Researcher: The target is a cold-shock domain (CSD) protein from the Terrabacteria group, paired with a 72-residue minibinder.

Target: MLTGKVKSYSEQRGFGFITTPEGEDVFVYYTGIIGEGEGFRKLEPGQTVQFVIVQGIRGPQAAKVTPVVTGTTEEA

Starting binder: SEEEESEGIIDDAKAKKLLKKGKKLVKEAKKTGKLDEAANYLLKLLEKTKSPKRKKEIREALKEVLDADAKS

Computed backbone of the complex, before any changes:
Amino acid sequence: MLTGKVKSYSEQRGFGFITTPEGEDVFVYYTGIIGEGEGFRKLEPGQTVQFVIVQGIRGPQAAKVTPVVTGTTEEA
Amino acid sequence: SEEEESEGIIDDAKAKKLLKKGKKLVKEAKKTGKLDEAANYLLKLLEKTKSPKRKKEIREALKEVLDADAKS
């Protein structure tokens, strides 16, 4: 599992980019985002996420993208 | 190993031409606010394009779509 920060993401358009700690931008398509029980798949700029890089029909992309929970909202 | 214009995958020359068209779509979408059409076009082009160089260029154009959306 890699860790990075969301650089940009459009829920409306279904894609975005995640920046690795090394400074590389990794493409993410909405199908690669894991849906939580709190709603539709969405990422916000600056959000820290975990992911893997897979080879898809669009080239290398982030998959199994999930937020890194450092302060969970679900028990608040 | 030399040509791969089968299965809906397009060669690099065609991908280059279509990417140029996609960049025009982004430019027009910045004026009209219809960034969805440009994004969808580029996403489809990305999956049809085999060359890593072209894929990288297409992803750069997609980043431009998101950047324009944030400013609109």
């Amino acid at each position: 599992m890699l860790t990075g920060k969301v650089k940009s993401y459009s829920e409306q358009r279904g894609f975005g980019f995640i920046t690795t700690p090394e400074g590389e931008d990794v493409f993410v398509y909405y199908t690669g985002i894991i849906g939580e029980g709190e709603g539709f798949r969405k990422l916000e700029p600056g959000q820290t996420v975990q992911f893997v890089i897979v080879q898809g029909i669009r080239g290398p992309q982030a998959a199994k993208v999930t937020p890194v929970v450092t302060g969970t909202t679900e028990e608040a | 190993s030399e040509e791969e214009e089968s299965e809906g995958i397009i060669d690099d020359a065609k991908a280059k031409k279509l990417l140029k068209k996609g960049k025009k779509l982004v430019k027009e979408a910045k004026k009209t606010g219809k960034l969805d059409e440009a994004a969808n076009y580029l996403l489809k082009l990305l999956e049809k394009t085999k060359s890593p160089k072209r894929k990288k260029e297409i992803r750069e154009a997609l980043k431009e779509v998101l950047d324009a959306d944030a400013k609109s």

Where is the site?

Modeller: On the target's strands, where Phe15, Phe17 and Phe27 form an aromatic patch flanked by loop residues Arg13 and Arg58. Binder helices 2 and 3 cover it. Every structure and outcome here is computed by prediction, not measured in an assay. Each step mutates the template, the best binder so far, and is compared with it.

Researcher: What about E4D, L43I and A61E? Only Leu43, on helix 2, contacts the target, at Phe15, Phe27 and Tyr29.

Modeller: Expected binding is about the same, so the template stays. Isoleucine meets the same rings, apparently an adequate hydrophobic substitute.

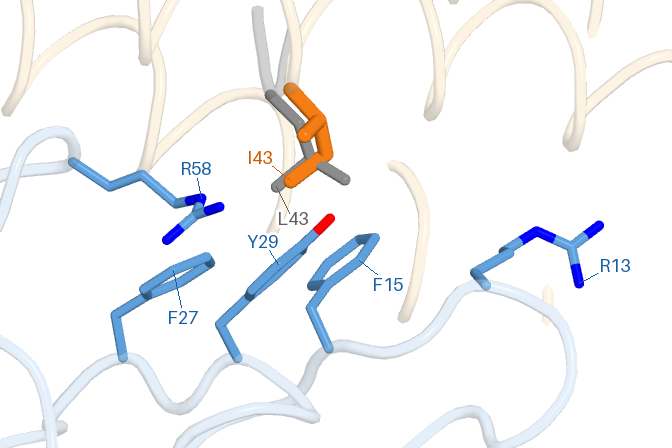
L43I beside target Phe15, Phe27 and Tyr29, with the old side chain gray, the new orange and the target blue. These views use one predicted model apiece and draw its polar contacts as dashes; some don't hold up in repeat predictions, and the text doesn't count them.

Researcher: And L35D, L46A and E47D, on helix 2? Leu35 grazes target Arg13, Leu46 meets target Phe27 and Arg58, and Glu47 pairs with that arginine.

Modeller: This is expected to be a weaker binder. Its placement is uncertain, but shorter side chains may fall short of target Phe27 and Arg58.

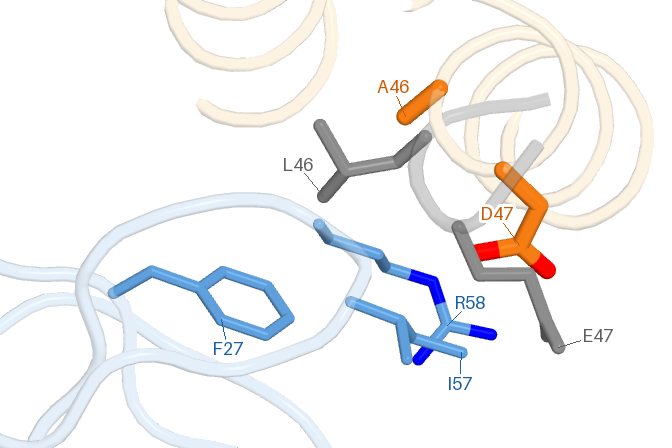
E47D and L46A near target Phe27, Ile57 and Arg58.

Researcher: L35F, D36E and L43F? Alongside those leucines, Asp36 hydrogen-bonds to target Gln12 and salt-bridges Arg13.

Modeller: A far weaker binder is expected, with no reliable pose. A rigid ring at 43 might crowd the aromatic patch.

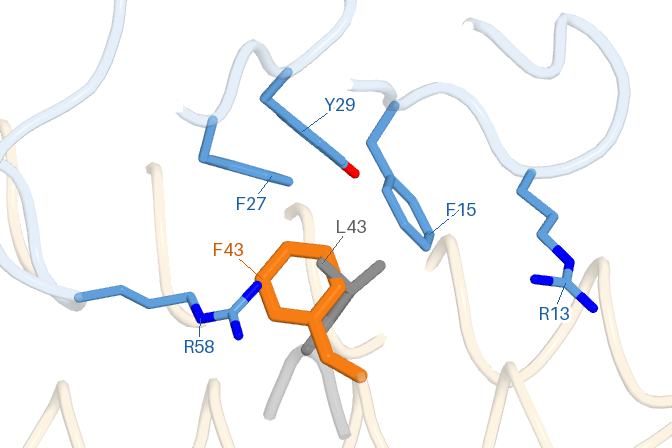
L43F near target Phe15, Phe27 and Tyr29.

Researcher: L35A, D36T and R59K? The first two adjoin target Arg13; Arg59, on helix 3, lies against target Phe17 and Phe27.

Modeller: Expect a much weaker binder. Without a dependable pose, contacts cannot explain why.

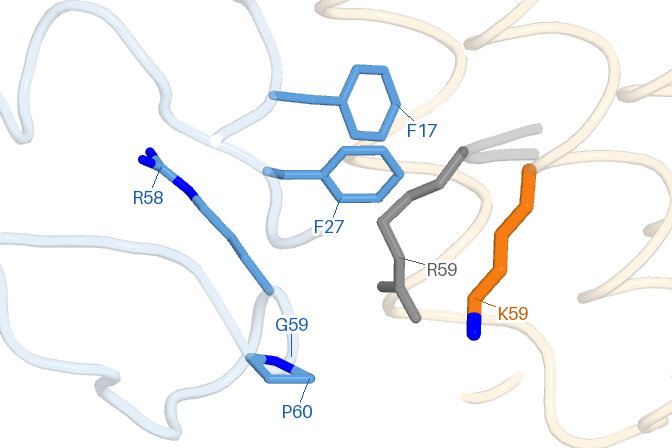
R59K near target Phe17 and Phe27.

Researcher: L35F, A39S and P52M? Leu35 grazes target Arg13, Ala39 touches target Arg13 and Phe15, and Pro52 makes no lasting contact.

Modeller: This is expected to be a stronger binder and becomes the template. Phe35 still grazes target Arg13, Ser39 keeps target Phe15, and Met52 brushes target Pro60. That added nonpolar contact may help, though no mutation is isolated.

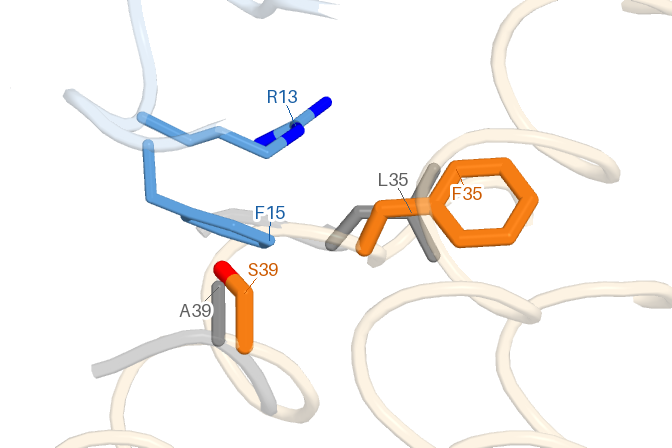
A39S and L35F beside target Arg13 and Phe15.

Researcher: L43I, M52P and R59N? Leu43 and Arg59 cover the aromatic patch, while Met52 brushes target Pro60.

Modeller: The expectation is a far weaker binder, of uncertain placement. Isoleucine was tolerated earlier, so suspicion falls on short, polar Asn59 or the loss of Met52.

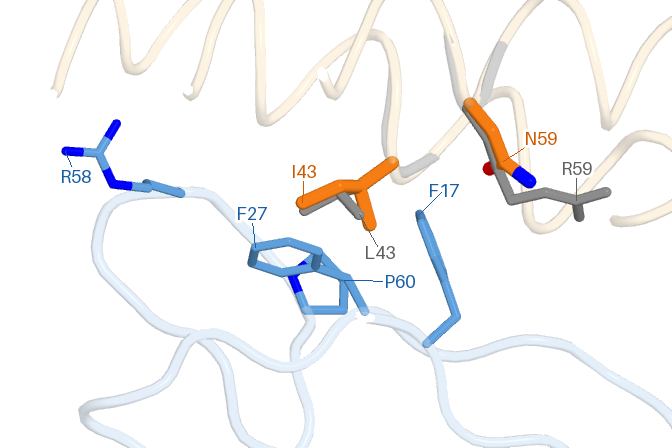
R59N and L43I near target Phe17 and Phe27, with the old binder overlaid on the new pose.

Researcher: K55L, K63Y and D69W, on helix 3? Lys55 hydrogen-bonds to target Ile57's backbone; Lys63 and Asp69 salt-bridge target Asp25 and Arg13, respectively.

Modeller: It is expected to be a much weaker binder. The pose is unresolved, but uncharged replacements cannot form those bridges, a plausible cost.

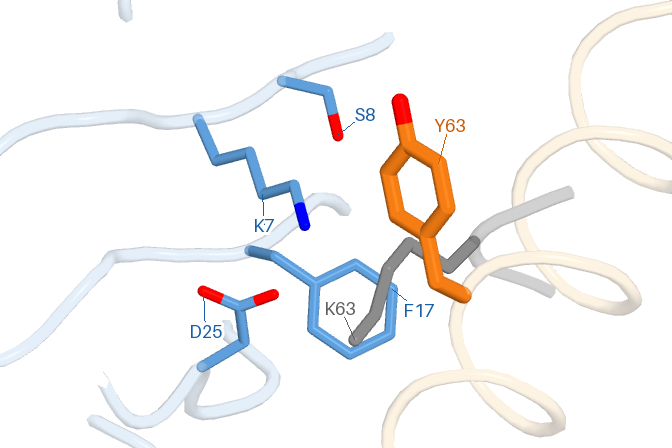
K63Y near target Lys7, Phe17 and Asp25.

Researcher: L46I, E47A and L62N? Leu46 and Glu47 contact target Arg58, and Leu62 rests on target Phe15 and Phe17.

Modeller: A far weaker binder is predicted, without a settled position. Alanine cannot pair with arginine, and polar asparagine probably suits the rings poorly.

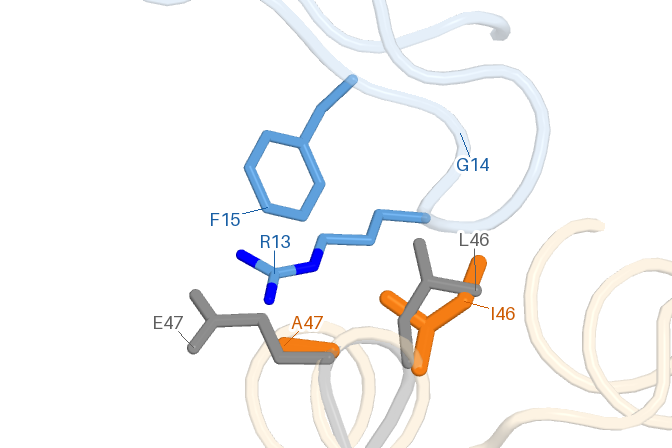
L46I and E47A with target Arg13 and Phe15, the old binder overlaid on the new pose.

Researcher: F35L, L62K and L66S? Phe35 grazes target Arg13; both leucines cover target Phe15 and Phe17.

Modeller: Expect a far weaker binder, with no trustworthy pose. Charged and polar replacements likely spoil the interface's hydrophobic center.

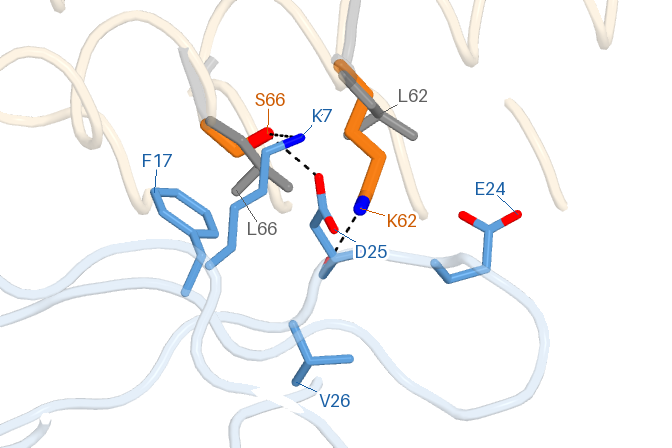
L66S and L62K with target Lys7, Phe17 and Asp25, the old binder overlaid on the new pose.

Researcher: S39A, R59Y and D67E? Ser39 touches target Phe15, Arg59 meets target Phe17, Phe27 and Arg58's backbone, and Asp67 has no regular partner.

Modeller: A comparable binder is expected, so the template stays. Ala39 regains target Arg13. Tyr59 preserves arginine's contacts and hydrogen-bonds to target Pro60's backbone, suggesting this position needs no charge.

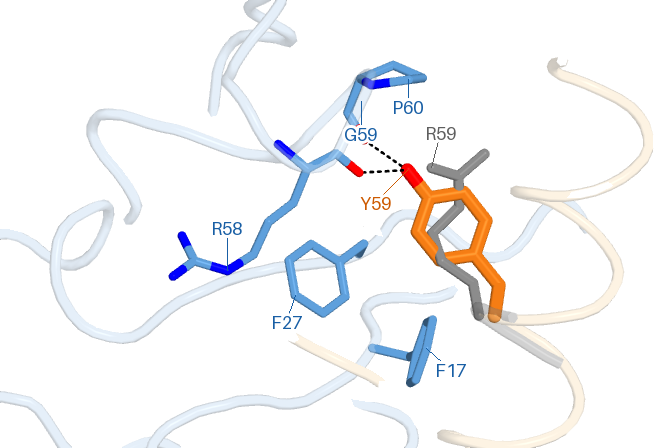
R59Y near target Phe17, Phe27 and Pro60.

Researcher: L43M, M52A and L66A? Leu43 meets target Phe15 and Phe27, Met52 brushes target Pro60, and Leu66 spans target Ser8, Phe15 and Phe17.

Modeller: This step is expected to give a much weaker binder. Met43 keeps its rings and adds target Tyr29, but Ala52 loses contact and Ala66 reaches only target Phe17. Binder Leu46 also leaves target Phe27. Thinner hydrophobic coverage is the likely cause.

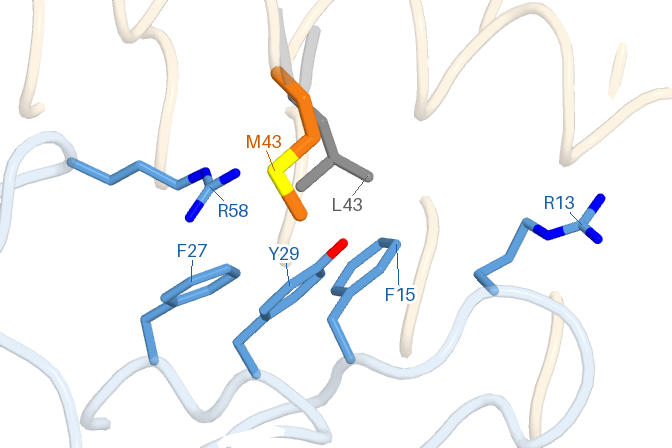
L43M near target Phe15, Phe27 and Tyr29.

Researcher: F35E, D36V and L62I? Phe35 and Asp36 adjoin target Arg13; Leu62 covers target Phe15 and Phe17.

Modeller: The prediction is a far weaker binder, with doubtful placement. Valine and isoleucine branch near the backbone, which may strain the helices or their packing.

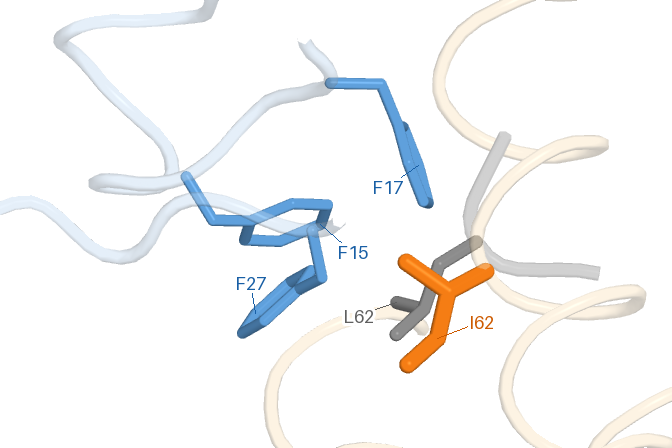
L62I near target Phe15, Phe17 and Phe27.

Researcher: D36K, R59K and D69E? Both aspartates salt-bridge target Arg13, and Arg59 lies across target Phe17 and Phe27.

Modeller: A stronger binder is expected, and all three carry forward. Lys36 leans on target Arg13, which binder Leu66 now touches and Glu69 still bridges. Lys59 keeps its contacts and adds a hydrogen bond to target Pro60's backbone. Glutamate's longer reach may help, and R59K alone seems unlikely to explain the earlier loss.

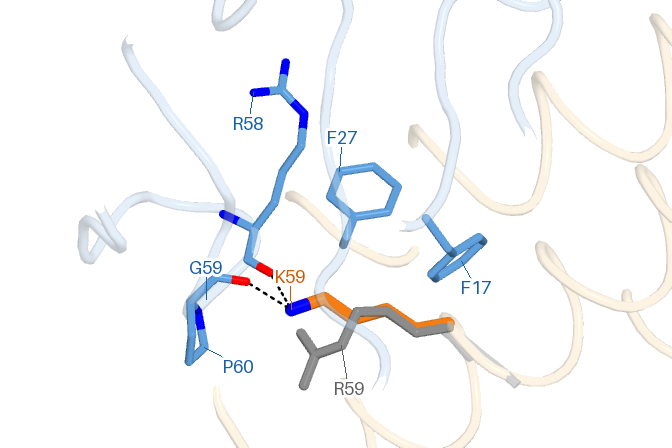
R59K near target Phe17, Phe27 and Pro60.

Researcher: K59M, K63E and L66W? All three old residues touch target Phe17, and Lys63 pairs with target Asp25.

Modeller: This is expected to be a far weaker binder, lacking a credible pose. Glu63 may repel target Asp25, and tryptophan may be too bulky.

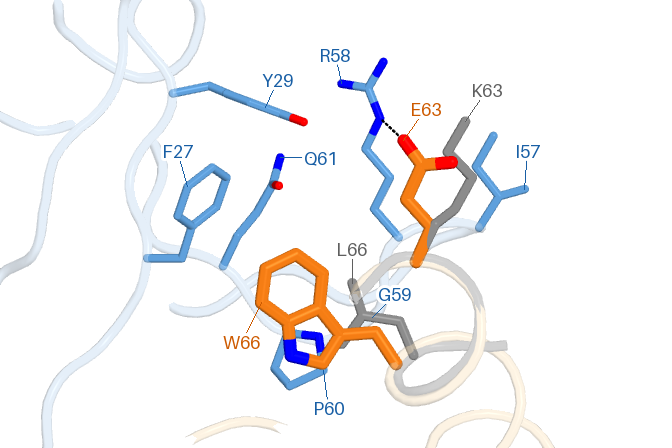
L66W and K63E with target Phe27, Tyr29 and Arg58, the old binder overlaid on the new pose.

Researcher: L43A, K59V and L66V? All three old residues sit on the aromatic patch.

Modeller: Expect a much weaker binder. Placement is unreliable, but the shorter side chains probably leave the rings poorly covered.

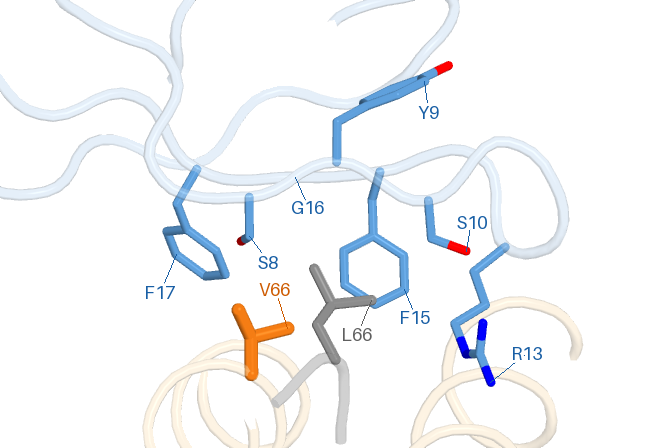
L66V near target Ser8, Phe15 and Phe17.

Researcher: E28K, K59M and L62M? Glu28, on helix 1, has no steady partner; Lys59 meets target Phe17, Phe27 and nearby backbone, while Leu62 covers target Phe15 and Phe17.

Modeller: It is expected to be a stronger binder and becomes the template. Met62 spans all three target phenylalanines, while Met59 keeps only target Phe17. Flexible methionine may fit the rings well enough to offset the lost hydrogen bonds at 59 and binder Glu47's lost salt bridge, though the mutations' effects cannot be separated.

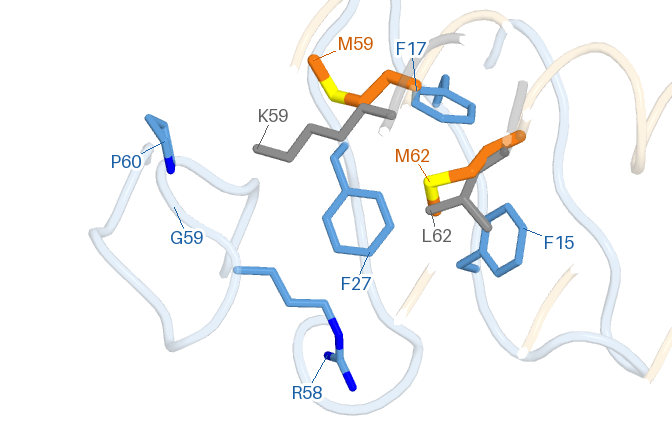
K59M and L62M near target Phe15, Phe17 and Phe27.

Researcher: K44R, M59K and K63L? Lys44 makes no lasting contact; Met59 and Lys63 touch target Phe17, and Lys63 bridges target Asp25.

Modeller: A weaker binder is expected. Arg44 remains unengaged, Lys59 keeps target Phe17, and Leu63 meets target Lys7 and Phe17. Losing the bridge may matter, as may binder Glu69's lost hydrogen bond to target Ser10.

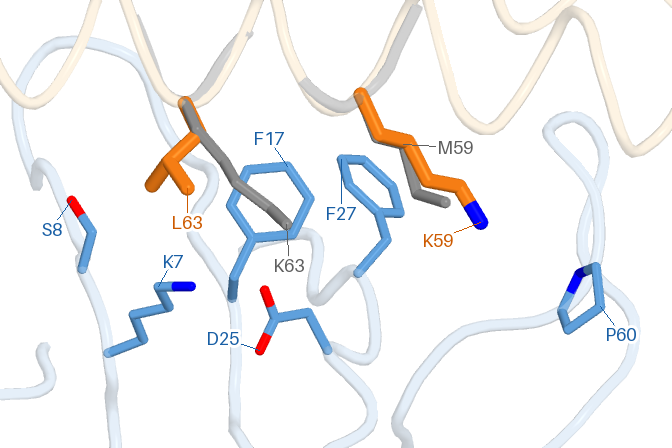
K63L and M59K near target Lys7, Phe17 and Asp25.

Researcher: Which design comes out best?

Modeller: The template carrying E28K, L35F, D36K, A39S, P52M, R59M, L62M and D69E, expected to be a far stronger binder than the start.

Final binder: SEEEESEGIIDDAKAKKLLKKGKKLVKKAKKTGKFKEASNYLLKLLEKTKSMKRKKEIMEAMKEVLDAEAKS

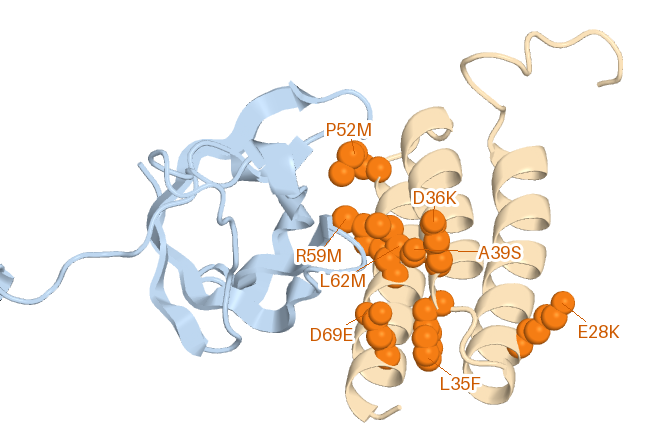
The final complex, with the target pale blue, the binder pale orange and side chains that differ from the start as orange spheres.

Researcher: What does this target want from a binder?

Modeller: The predictions favor hydrophobic coverage of target Phe15, Phe17 and Phe27: leucine at binder positions 43, 46 and 66, and methionine or leucine at 62. Position 43 also tolerates isoleucine. Position 59 seems to need length more than charge, accepting arginine, lysine, tyrosine or methionine.

Around that center, they favor binder Lys63 opposite target Asp25, an acid at 69 opposite target Arg13, and binder Lys55 reaching the target's loop backbone. They disfavor small or polar replacements for the central leucines, large rings at 43 or 66, and removing the charges at 63 and 69. Because the mutations come in groups, these preferences remain inferences.